Client: The target is the serine/threonine-protein kinase PknD from Xanthomonas, perhaps only one domain of it.
Target sequence: MFPDRYQILGHKLDGGMGSVHLCYDQTLERKVAIKVIHNPKNERRIIDEVDALLKLRSKHVVQVYDIIRVGKGKGIVQEYVEGSDLWDTPDCTLSSGELCKQLWQIASGIEDIHKAGVIHRDIKPNNIKNDLEGVIKIFDFGLARDEGMSASTMGFVGTFGFAAPELFDDNPKFTTAVDVYGFGATAFHLIAGSLPKHMQKPTRPVDLPANSLDEFKCGLPDSALRVIESCLAVEVNARPTMTQVRETLAKDLLRNRHRALLVHKGEASYLHNERRAVRANWDGVGSITIRYDGLVFFAGEVEGDVYINYAPAVKGQELPGSCVIALGAPTRGSTRMFLTFDVSHPEVIV
Starting binder sequence: MKVKVKFLENNELEKTVEVDVDAKDVDELLKKAAKAAKDIMEKEGVDVDKYDVLLLIKDDEENGSYPIYMDIDTFLALLDLAKELQ

Here is the predicted structure of the unmutated complex.
């Protein structure tokens, strides 16, 4: 028996093993989904994990609102997400920027889950929705999943390749790296429209050939493609964290939008997309040209005695986001030419 | 068809049970494997009500296997549905 607060709006949302009900919250005047858990013997473990999720605030994770009593069992009250999952309706019309933004949202949601101390355990396109406003929502944390629907046709048709290699081992262990692998496979699916053929089989995955994503010409920068491929490394320790993935994607989303400031004795020189190079020079001592390629600021040309944060500058070196540049050897002391270099970062806006 | 049913506590393996069941499709396979695994665990005095489950389904045509993860609620729901096969 549901509490009076929640009015059931229709039939069950599932066609299988779970009990998920579309309900109207009469107090807050909104739709919610309520998953009924019928086995009270193990509700303490469920409550511990749900307590972590109740505290989680993420734009990209289905919000858990409450745990309620339903007859002898429990109900998990959660956000109802309208929209389509990413498996059956890949949007092949996305620009590279929109694709990168979609991937960034997924990575951000998984990062938030991991920071809450939770492992999702089943990251795949079927568990990710694009809501009606185009916002990514990760759902189905094993607590709210309708496994009847997942275990039937979708479990075997076109969903191979999302399970991390270590889950095939005799003594499997779940870590956050399992979700990183699932992200990599999801991203590959979204980029390529399918997984590699060897991953479409029920066999332990192997490492991809280097640069496997390059053939799809999706318009993502090399750094984004390489970090996605590293998520699919067979070796757990070779996979990045979701924080590293999100930061790499954020950098690419800000392509051509970075600005930097080079200051010498109160006089400023600016770098940005319309002024991609600035030279600092001390005749006969040293010079550096700082260049912006749309993604990073780097030392384009370096001549003579040039130092960045106490180390000799190297041609091609990426500059730190805040650093001091010195023209002149350290033996010149305070007579050297000192410049400050600072990058300003716009924010990724969903 | 052979299925390894791995019972996990706190994200780590506690016990593996292998079952051999005959099924026409995936839904029937999962139901039969879950019930057979539960019966074996009960004979050994182990309550299955506290484990997540990883089922490895062997595919003889591809000479491989595929892991299917189920949290405890999903596994118990599968067991309830499996009672309808009796």
């Amino acid at each position: 028996m549901f509490p009076d607060r929640y009015q059931i709006l229709g039939h069950k949302l599932d066609g299988g093993m779970g009990s998920v009900h579309l309900c109207y919250d009469q107090t807050l005047e909104r739709k919610v989904a309520i998953k009924v858990i019928h086995n009270p013997k193990n509700e303490r473990r469920i409550i511990d994990e749900v307590d972590a999720l109740l505290k989680l605030r993420s734009k990209h994770v289905v919000q858990v609102y409450d745990i309620i009593r339903v007859g002898k069992g429990k109900g998990i009250v959660q956000e109802y997400v309208e929209g389509s999952d990413l498996w059956d309706t890949p949007d092949c019309t996305l620009s590279s920027g929109e694709l990168c933004k979609q991937l960034w949202q997924i990575a951000s949601g998984i990062e938030d889950i991991h920071k809450a101390g939770v492992i999702h355990r089943d990251i795949k396109p079927n568990n990710i929705k694009n809501d009606l406003e185009g916002v990514i929502k990760i759902f189905d944390f094993g607590l709210a999943r309708d496994e009847g629907m997942s275990a039937s046709t979708m479990g075997f048709v076109g969903t191979f390749g999302f399970a991390a290699p270590e889950l095939f081992d005799d003594n499997p262990k779940f870590t956050t790296a399992v979700d990183v692998y699932g992200f990599g496979a999801t991203a590959f699916h979204l980029i390529a429209g399918s997984l590699p053929k060897h991953m479409q089989k029920p066999t332990r995955p192997v490492d991809l050939p280097a640069n496997s994503l390059d053939e799809f010409k999706c318009g993502l920068p090399d750094s984004a493609l390489r970090v996605i491929e590293s998520c699919l490394a067979v070796e757990v320790n070779a996979r990045p964290t979701m924080t590293q993935v999100r930061e790499t994607l954020a950098k690419d989303l800000l392509r051509n939008r970075h600005r930097a400031l080079l200051v010498h004795k109160g006089e400023a020189s600016y770098l940005h997309n319309e002024r991609r190079a600035v030279r600092a020079n001390w005749d006969g001592v040293g010079s550096i040209t700082i260049r912006y390629d749309g993604l990073v600021f780097f030392a384009g040309e370096v001549e003579g005695d040039v130092y960045i944060n106490y180390a000799p500058a190297v041609k091609g070196q990426e500059l730190p986001g805040s650093c001091v540049i010195a023209l002149g050897a350290p033996t010149r002391g305070s007579t050297r030419m000192f410049l400050t270099f600072d990058v300003s970062h716009p924010e990724v806006i969903v | 068809m052979k299925v390894k049913v791995k019972f996990l506590e706190n994200n780590e393996l506690e016990k593996t049970v292998e079952v051999d069941v005959d099924a026409k499709d995936v839904d029937e396979l999962l139901k039969k494997a879950a019930k057979a695994a539960k019966d074996i665990m009960e004979k050994e005095g182990v309550d299955v009500d506290k484990y997540d489950v990883l089922l490895l389904i062997k595919d003889d045509e591809e000479n491989g296997s595929y892991p299917i993860y189920m949290d405890i609620d999903t596994f118990l729901a599968l067991l309830d549905l499996a009672k309808e096969l009796q």
Structures and verdicts alike come from computation; nothing here has been measured in a lab. The first candidate carries N11->D + D52->S. In the binder, loop residue N11 hydrogen-bonds to the target's R121 and rests on its F174, while D52, on strand 3, forms a salt bridge with the target's R45. Is this candidate a poorer binder than the parent?

Consultant: No, it is predicted to be an equivalent binder, so the parent stays. D11 now pairs with R121 through a salt bridge and keeps F174, but S52 has no steady partner. Perhaps the charge gained at one position offsets the charge lost at the other, though the pair can't be separated.

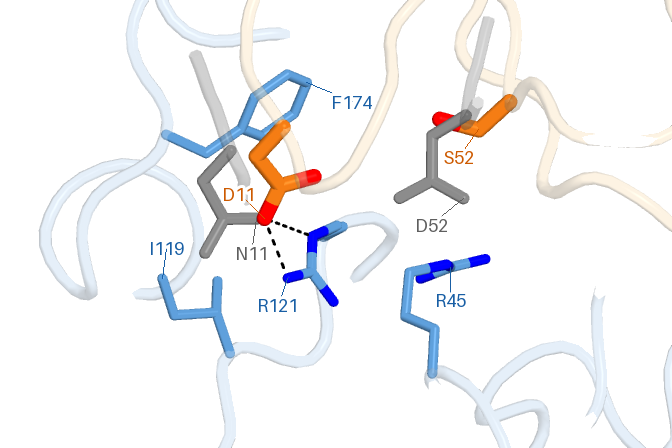
N11->D + D52->S, with the old side chains in gray, the new ones in orange and the target's R45, I119, R121 and F174 in blue. Each close-up shows one of several predicted models, with close polar atoms joined by dashes; the text follows the consensus of the predictions, so the two can differ.

Client: Next is Y69->Q. Y69 sits on the binder's strand 4, its ring against the target's R121 and F174. Does the swap weaken binding?

Consultant: Yes, by a large margin in the predictions, and the parent is kept. The model can't place Q69 reliably against the target. A likely reason is the lost aromatic ring, since glutamine offers F174 a smaller, more polar surface.

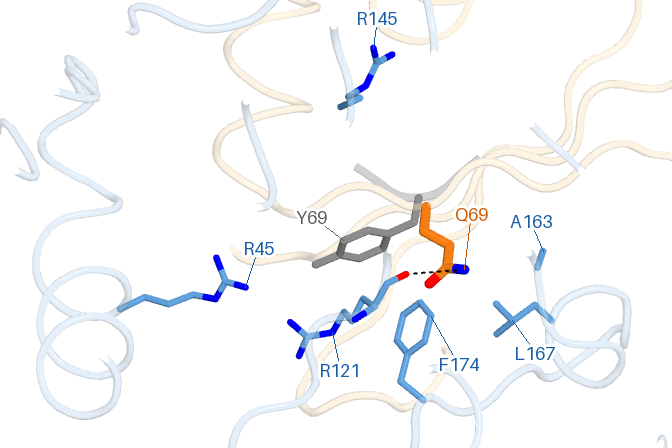
Y69->Q beside the target's R45, R121, R145, A163, L167 and F174.

Client: Now L13->H + D71->Y. The binder's L13, on strand 2, lies against the target's N171 and P172. D71, in a loop, only grazes G142 and R145. Is the binder improved?

Consultant: It appears not; predicted binding doesn't change, and the parent remains. H13 keeps both neighbors and adds a hydrogen bond to N171. Y71 covers R121 and G142 and bonds to the backbone of H120. Elsewhere, the binder's K6 loses a hydrogen bond to D169 and I72 loses N42, which may cancel the gains.

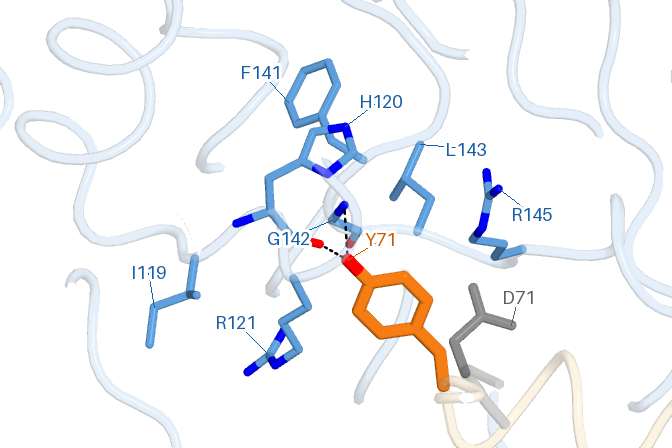
D71->Y near the target's I119, H120, R121, F141, G142, L143 and R145.

Client: Then K6->R. K6 is on the binder's strand 1, hydrogen-bonded to the backbone of the target's D169 and D170 and resting on P172. Is this candidate a poorer binder than the parent?

Consultant: No, it is predicted to be a better binder, and it becomes the new parent. R6 bonds to the backbone of L167 and D169 and keeps P172. Nearby, the binder's K4 now forms a salt bridge with D170. Arginine probably suits this spot because it stays positive beside two aspartates and has more hydrogen-bonding groups than lysine.

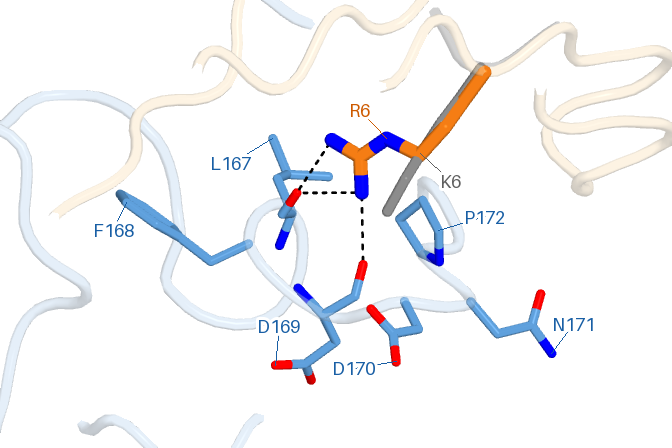
K6->R among the target's L167, F168, D169, D170, N171 and P172.

Client: On that parent, S65->V + I68->F. Both are on the binder's strand 4: S65 shares a backbone-to-backbone hydrogen bond with the target's P202, and I68 touches F156. Does this weaken binding?

Consultant: Yes, the predicted loss is large, and the R6 parent stands. Neither new side chain finds a dependable position. The contacts don't say why, or which swap is to blame.

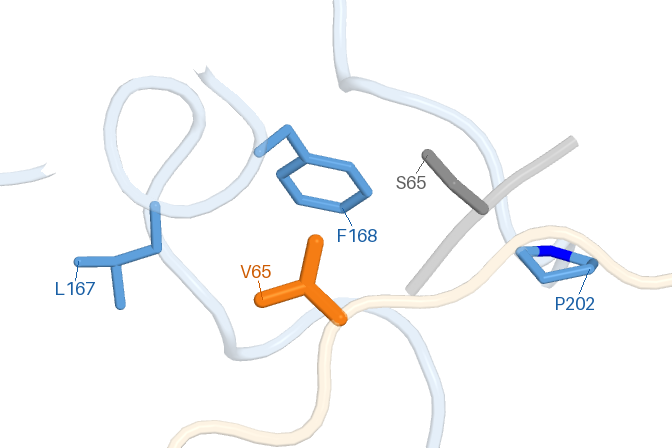
S65->V laid onto the parent's pose, near the target's L167, F168 and P202.

Client: Next, V26->T + L78->M. V26, on the binder's helix 1, just brushes the target's F156 and V157; L78, on helix 2, sits against M17. Is the binder improved?

Consultant: It appears not; predicted binding worsens greatly, so the parent holds. The whole binder shifts. M78 leaves M17 for slight contact with E147 and M154, T26 merely brushes A151, and the binder's Y66 loses A163 and F168. The shift may account for the loss, but not for which swap caused it.

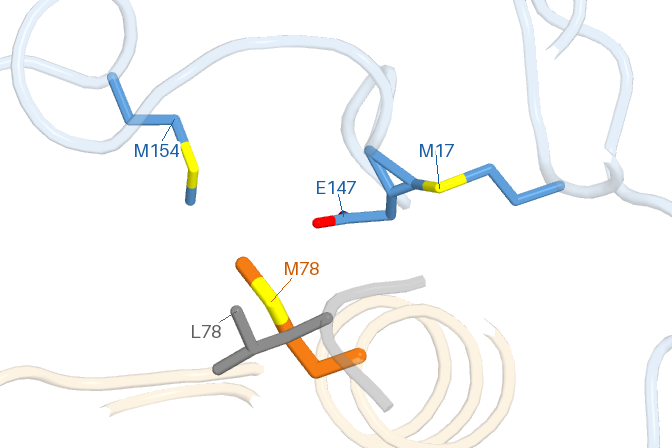
L78->M near the target's M17, E147 and M154.

Client: Now K4->Y + L54->N. K4, on the binder's strand 1, has its salt bridge with the target's D170. L54, on strand 3, rests on L167, P172 and F174. Is this candidate a poorer binder than the parent?

Consultant: Yes, a far poorer one by prediction, and the parent is unchanged. Neither replacement is placed with any certainty. Tyrosine gives up the positive charge facing D170, and asparagine puts a polar group among greasy neighbors. Either could hurt; this pair can't tell us which does.

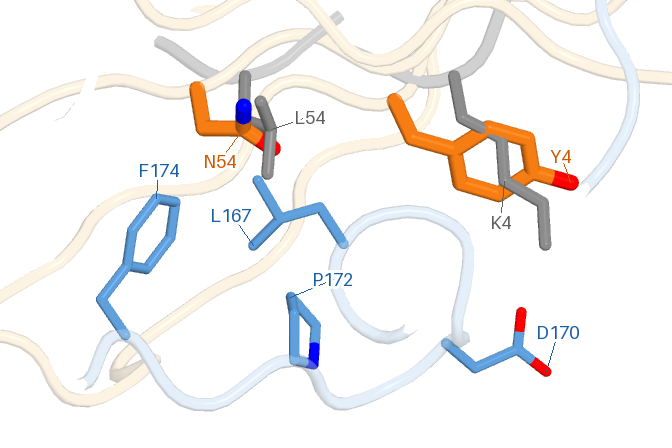
L54->N and K4->Y by the target's L167, D170, P172 and F174.

Client: L54 comes up again, alone: L54->I, with the same three target residues, L167, P172 and F174, around the leucine. Does it weaken binding?

Consultant: Yes, and again the predicted drop is large; the parent stays. The model loses its grip on I54 too. Isoleucine is as greasy as leucine and the same size, only branched differently, so this position seems to depend on side-chain shape as well as on greasiness.

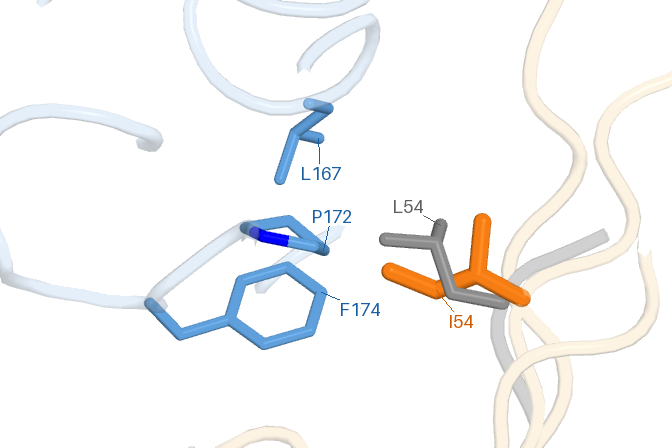
L54->I against the target's L167, P172 and F174.

Client: Next, D27->P. D27 lies on the binder's helix 1 and touches the target's S152. Is the binder improved?

Consultant: It appears not; binding is predicted to be far worse, and the parent is retained. P27 has no trustworthy placement. Proline fits poorly inside most helices, so the damage may be to the binder's own fold more than to the S152 contact.

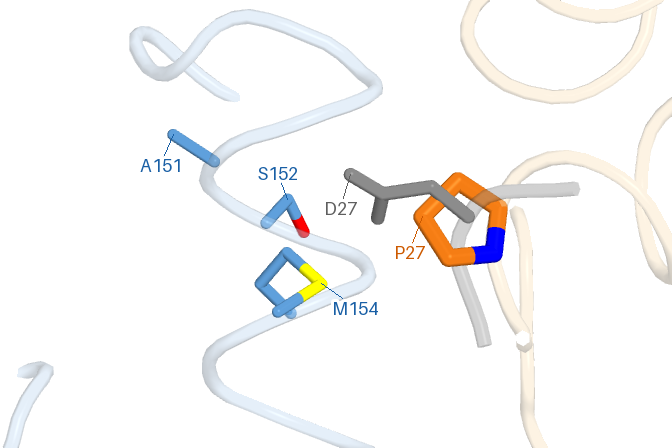
D27->P near the target's A151, S152 and M154.

Client: Then L81->K. L81, on the binder's helix 2, sits against the target's M17. Is this candidate a poorer binder than the parent?

Consultant: No, an equivalent one in the predictions, so the parent is not replaced. K81 still lies along M17 and adds a hydrogen bond to the backbone of G15. Lysine's long carbon chain can plausibly stand in for leucine here while its charged end stays near the solvent or the backbone.

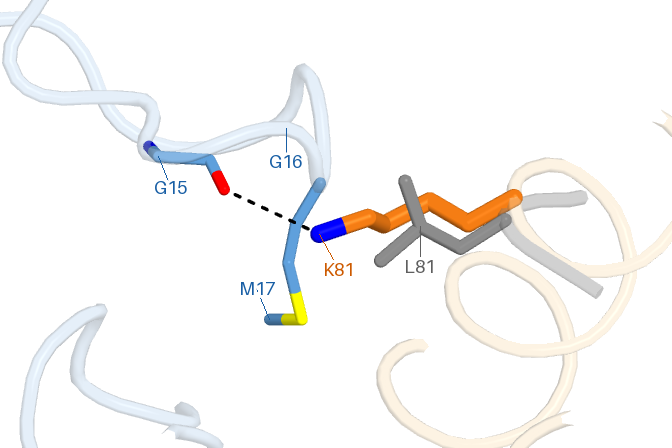
L81->K beside the target's G15, G16 and M17.

Client: Now L76->Y, also on the binder's helix 2, where L76 rests on the target's N39. Does this weaken binding?

Consultant: No, the model expects it to strengthen binding, and Y76 joins R6 in the new parent. Tyrosine keeps the N39 contact, and the binder's D59 touches P202 again. The likely benefit is a larger, aromatic surface that can still tolerate polar surroundings.

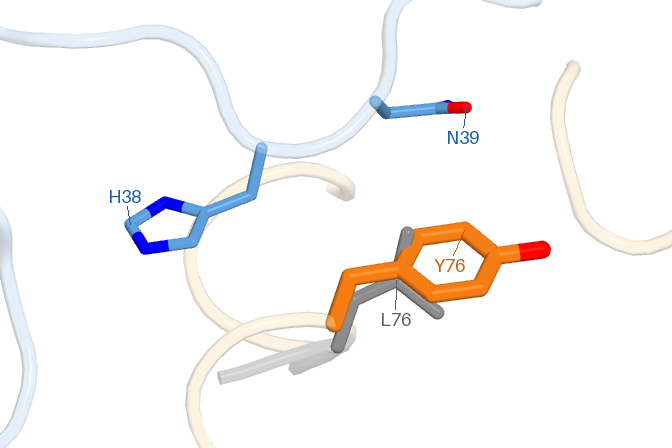
L76->Y against the target's H38 and N39.

Client: On that parent, D49->S + L81->K. D49, in a binder loop, skims the target's N39, K41 and N42; L81 still sits against M17. Is the binder improved?

Consultant: It appears so, by prediction, and both swaps are carried forward. The backbone at S49 hydrogen-bonds to N39 and N42, while K81 only skims G16 and M17. The binder's D71 also gains a salt bridge with R145. L81->K made no difference on the earlier parent, which hints that D49->S matters more, but D49->S hasn't been tried alone.

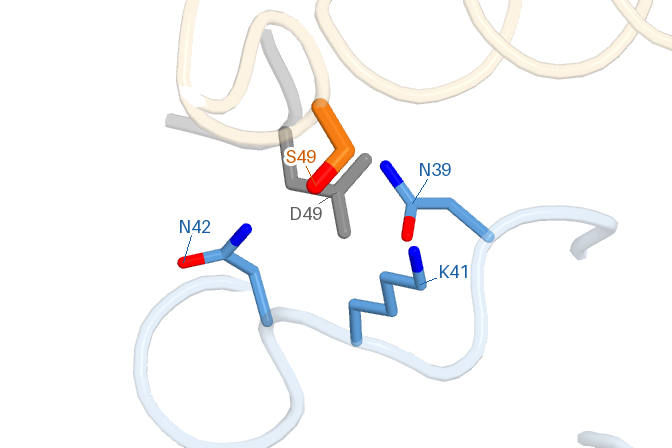
D49->S near the target's N39, K41 and N42.

Client: Next, S49->D + I72->S. S49 has those backbone bonds to the target's N39 and N42. I72, on the binder's helix 2, bonds to N39 through its backbone and rests on N42 and R45. Is this candidate a poorer binder than the parent?

Consultant: No, it is predicted to be equivalent, and the parent stays. D49 forms a salt bridge with K41, and S72 hydrogen-bonds to N42. Against that, the binder's D71 loses R145 and D73 loses K35. Charge pairs seem to be traded rather than added.

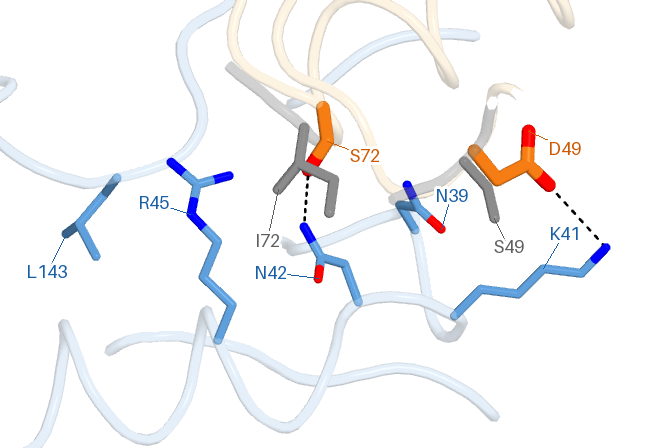
I72->S and S49->D around the target's N39, K41, N42, R45 and L143.

Client: Now Y66->F. Y66, on the binder's strand 4, nestles among the target's F160, A163, F168 and P202. Does removing its hydroxyl weaken binding?

Consultant: Yes, the predicted loss is large, and the parent is kept. F66 holds F160 and P202 but swaps A163 and F168 for F156. The hydroxyl is the only group removed, so its polarity probably helps keep the ring in place.

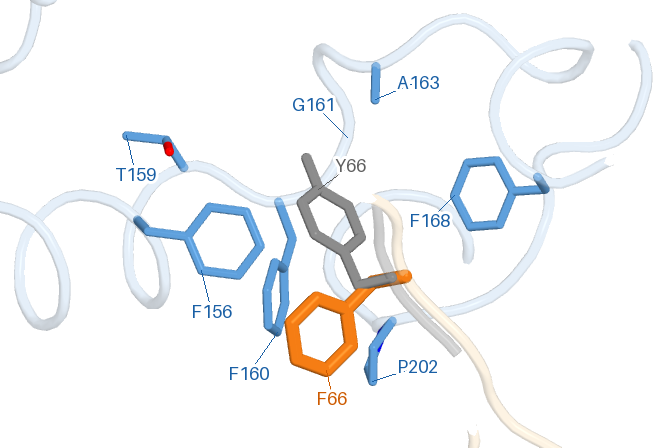
Y66->F among the target's F156, T159, F160, G161, A163, F168 and P202.

Client: Then G64->L. G64, also on the binder's strand 4, has only slight contact with the target's P202 and T203. Is the binder improved by a bigger side chain?

Consultant: It appears not; predicted binding worsens, and the parent remains. L64 does cover P202, but the binder's D59 and E62 lose that same proline, and S49 loses its bond to N39. The added bulk probably displaces neighbors that were already in contact.

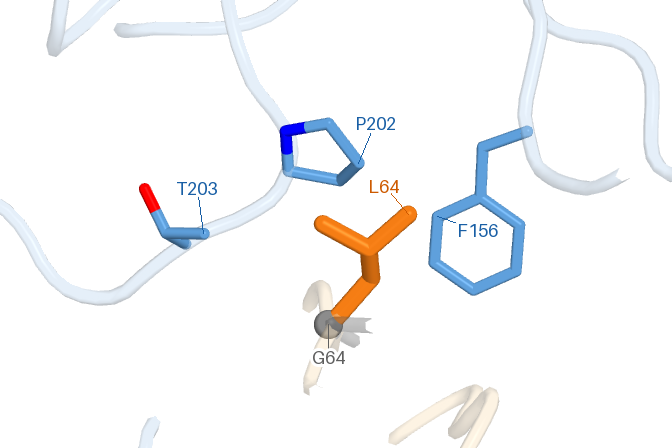
G64->L near the target's F156, P202 and T203.

Client: Back to Y66, this time Y66->W, with the same four target neighbors: F160, A163, F168 and P202. Is this candidate a poorer binder than the parent?

Consultant: Yes, a poorer binder by prediction, and the parent is unchanged. W66, like F66, gives up A163 and F168 and picks up F156. Tryptophan is bulkier and has no hydroxyl, so tyrosine's size and polarity both seem to suit this site.

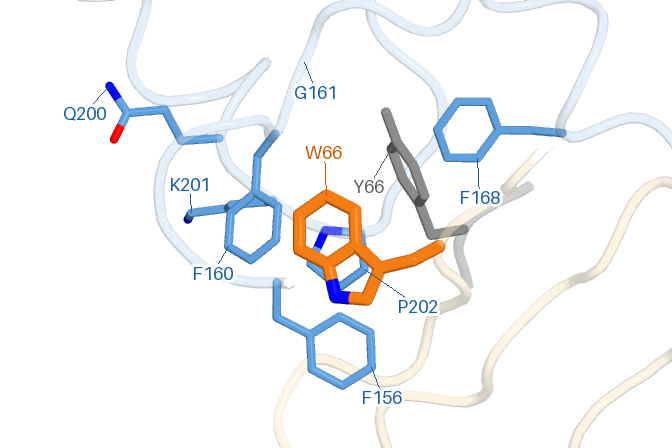
Y66->W by the target's F156, F160, G161, F168, Q200, K201 and P202.

Client: Now S49->D + G64->L, where S49 bonds to the target's N39 and N42 and G64 has its slight contact with P202 and T203. Does the pair weaken binding?

Consultant: Yes, in the predictions it does, and the parent stands. D49 lies against K41, and L64 covers P202 while D59 and E62 again lose it. G64->L was harmful alone, so it may well explain this result; the aspartate doesn't rescue it.

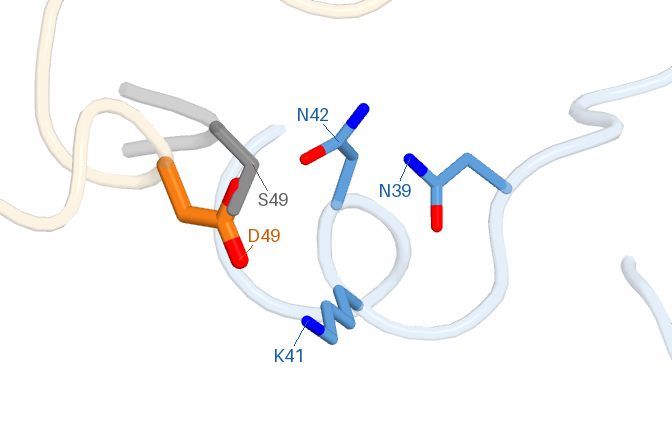
S49->D near the target's N39, K41 and N42.

Client: Which design finishes as the best, and what does this target want from a binder?

Consultant: The best is the parent carrying K6->R, L76->Y, D49->S and L81->K, predicted to bind far better than the starting design.
Final binder sequence: MKVKVRFLENNELEKTVEVDVDAKDVDELLKKAAKAAKDIMEKEGVDVSKYDVLLLIKDDEENGSYPIYMDIDTFYALLDKAKELQ

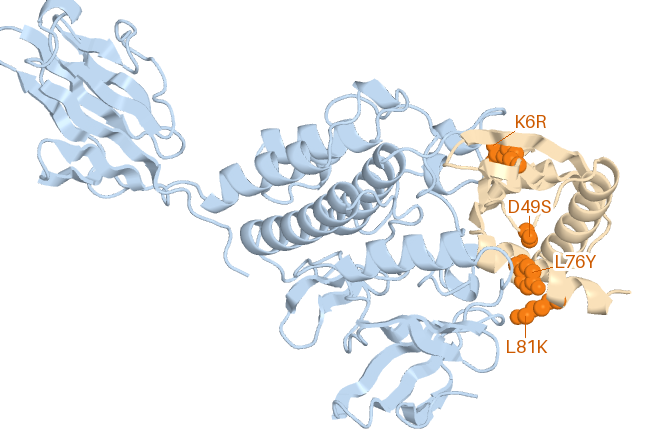
The whole final complex, with the target in pale blue, the binder in pale orange and the side chains that differ from the start as orange spheres.

Consultant: The predictions favor a positive side chain at position 6, arginine over lysine, beside the target's D169 and D170. They favor leucine at 54 against L167, P172 and F174, where even isoleucine fails. Tyrosine is favored at 66, over both phenylalanine and tryptophan, and at 69, where glutamine fails against R121 and F174. At 76, tyrosine beats leucine beside N39.

Position 64 is best left as glycine, so its neighbors can reach P202, and proline should be kept out of helix 1 at 27. Position 81 accepts leucine or lysine. Position 49 is less certain: serine arrived with a gain, yet aspartate alongside I72->S cost nothing. The pairs at 4 and 54, 65 and 68, and 26 and 78 all did badly, but only L54 has been shown to be sensitive by itself. For the rest, caution is wiser than a rule.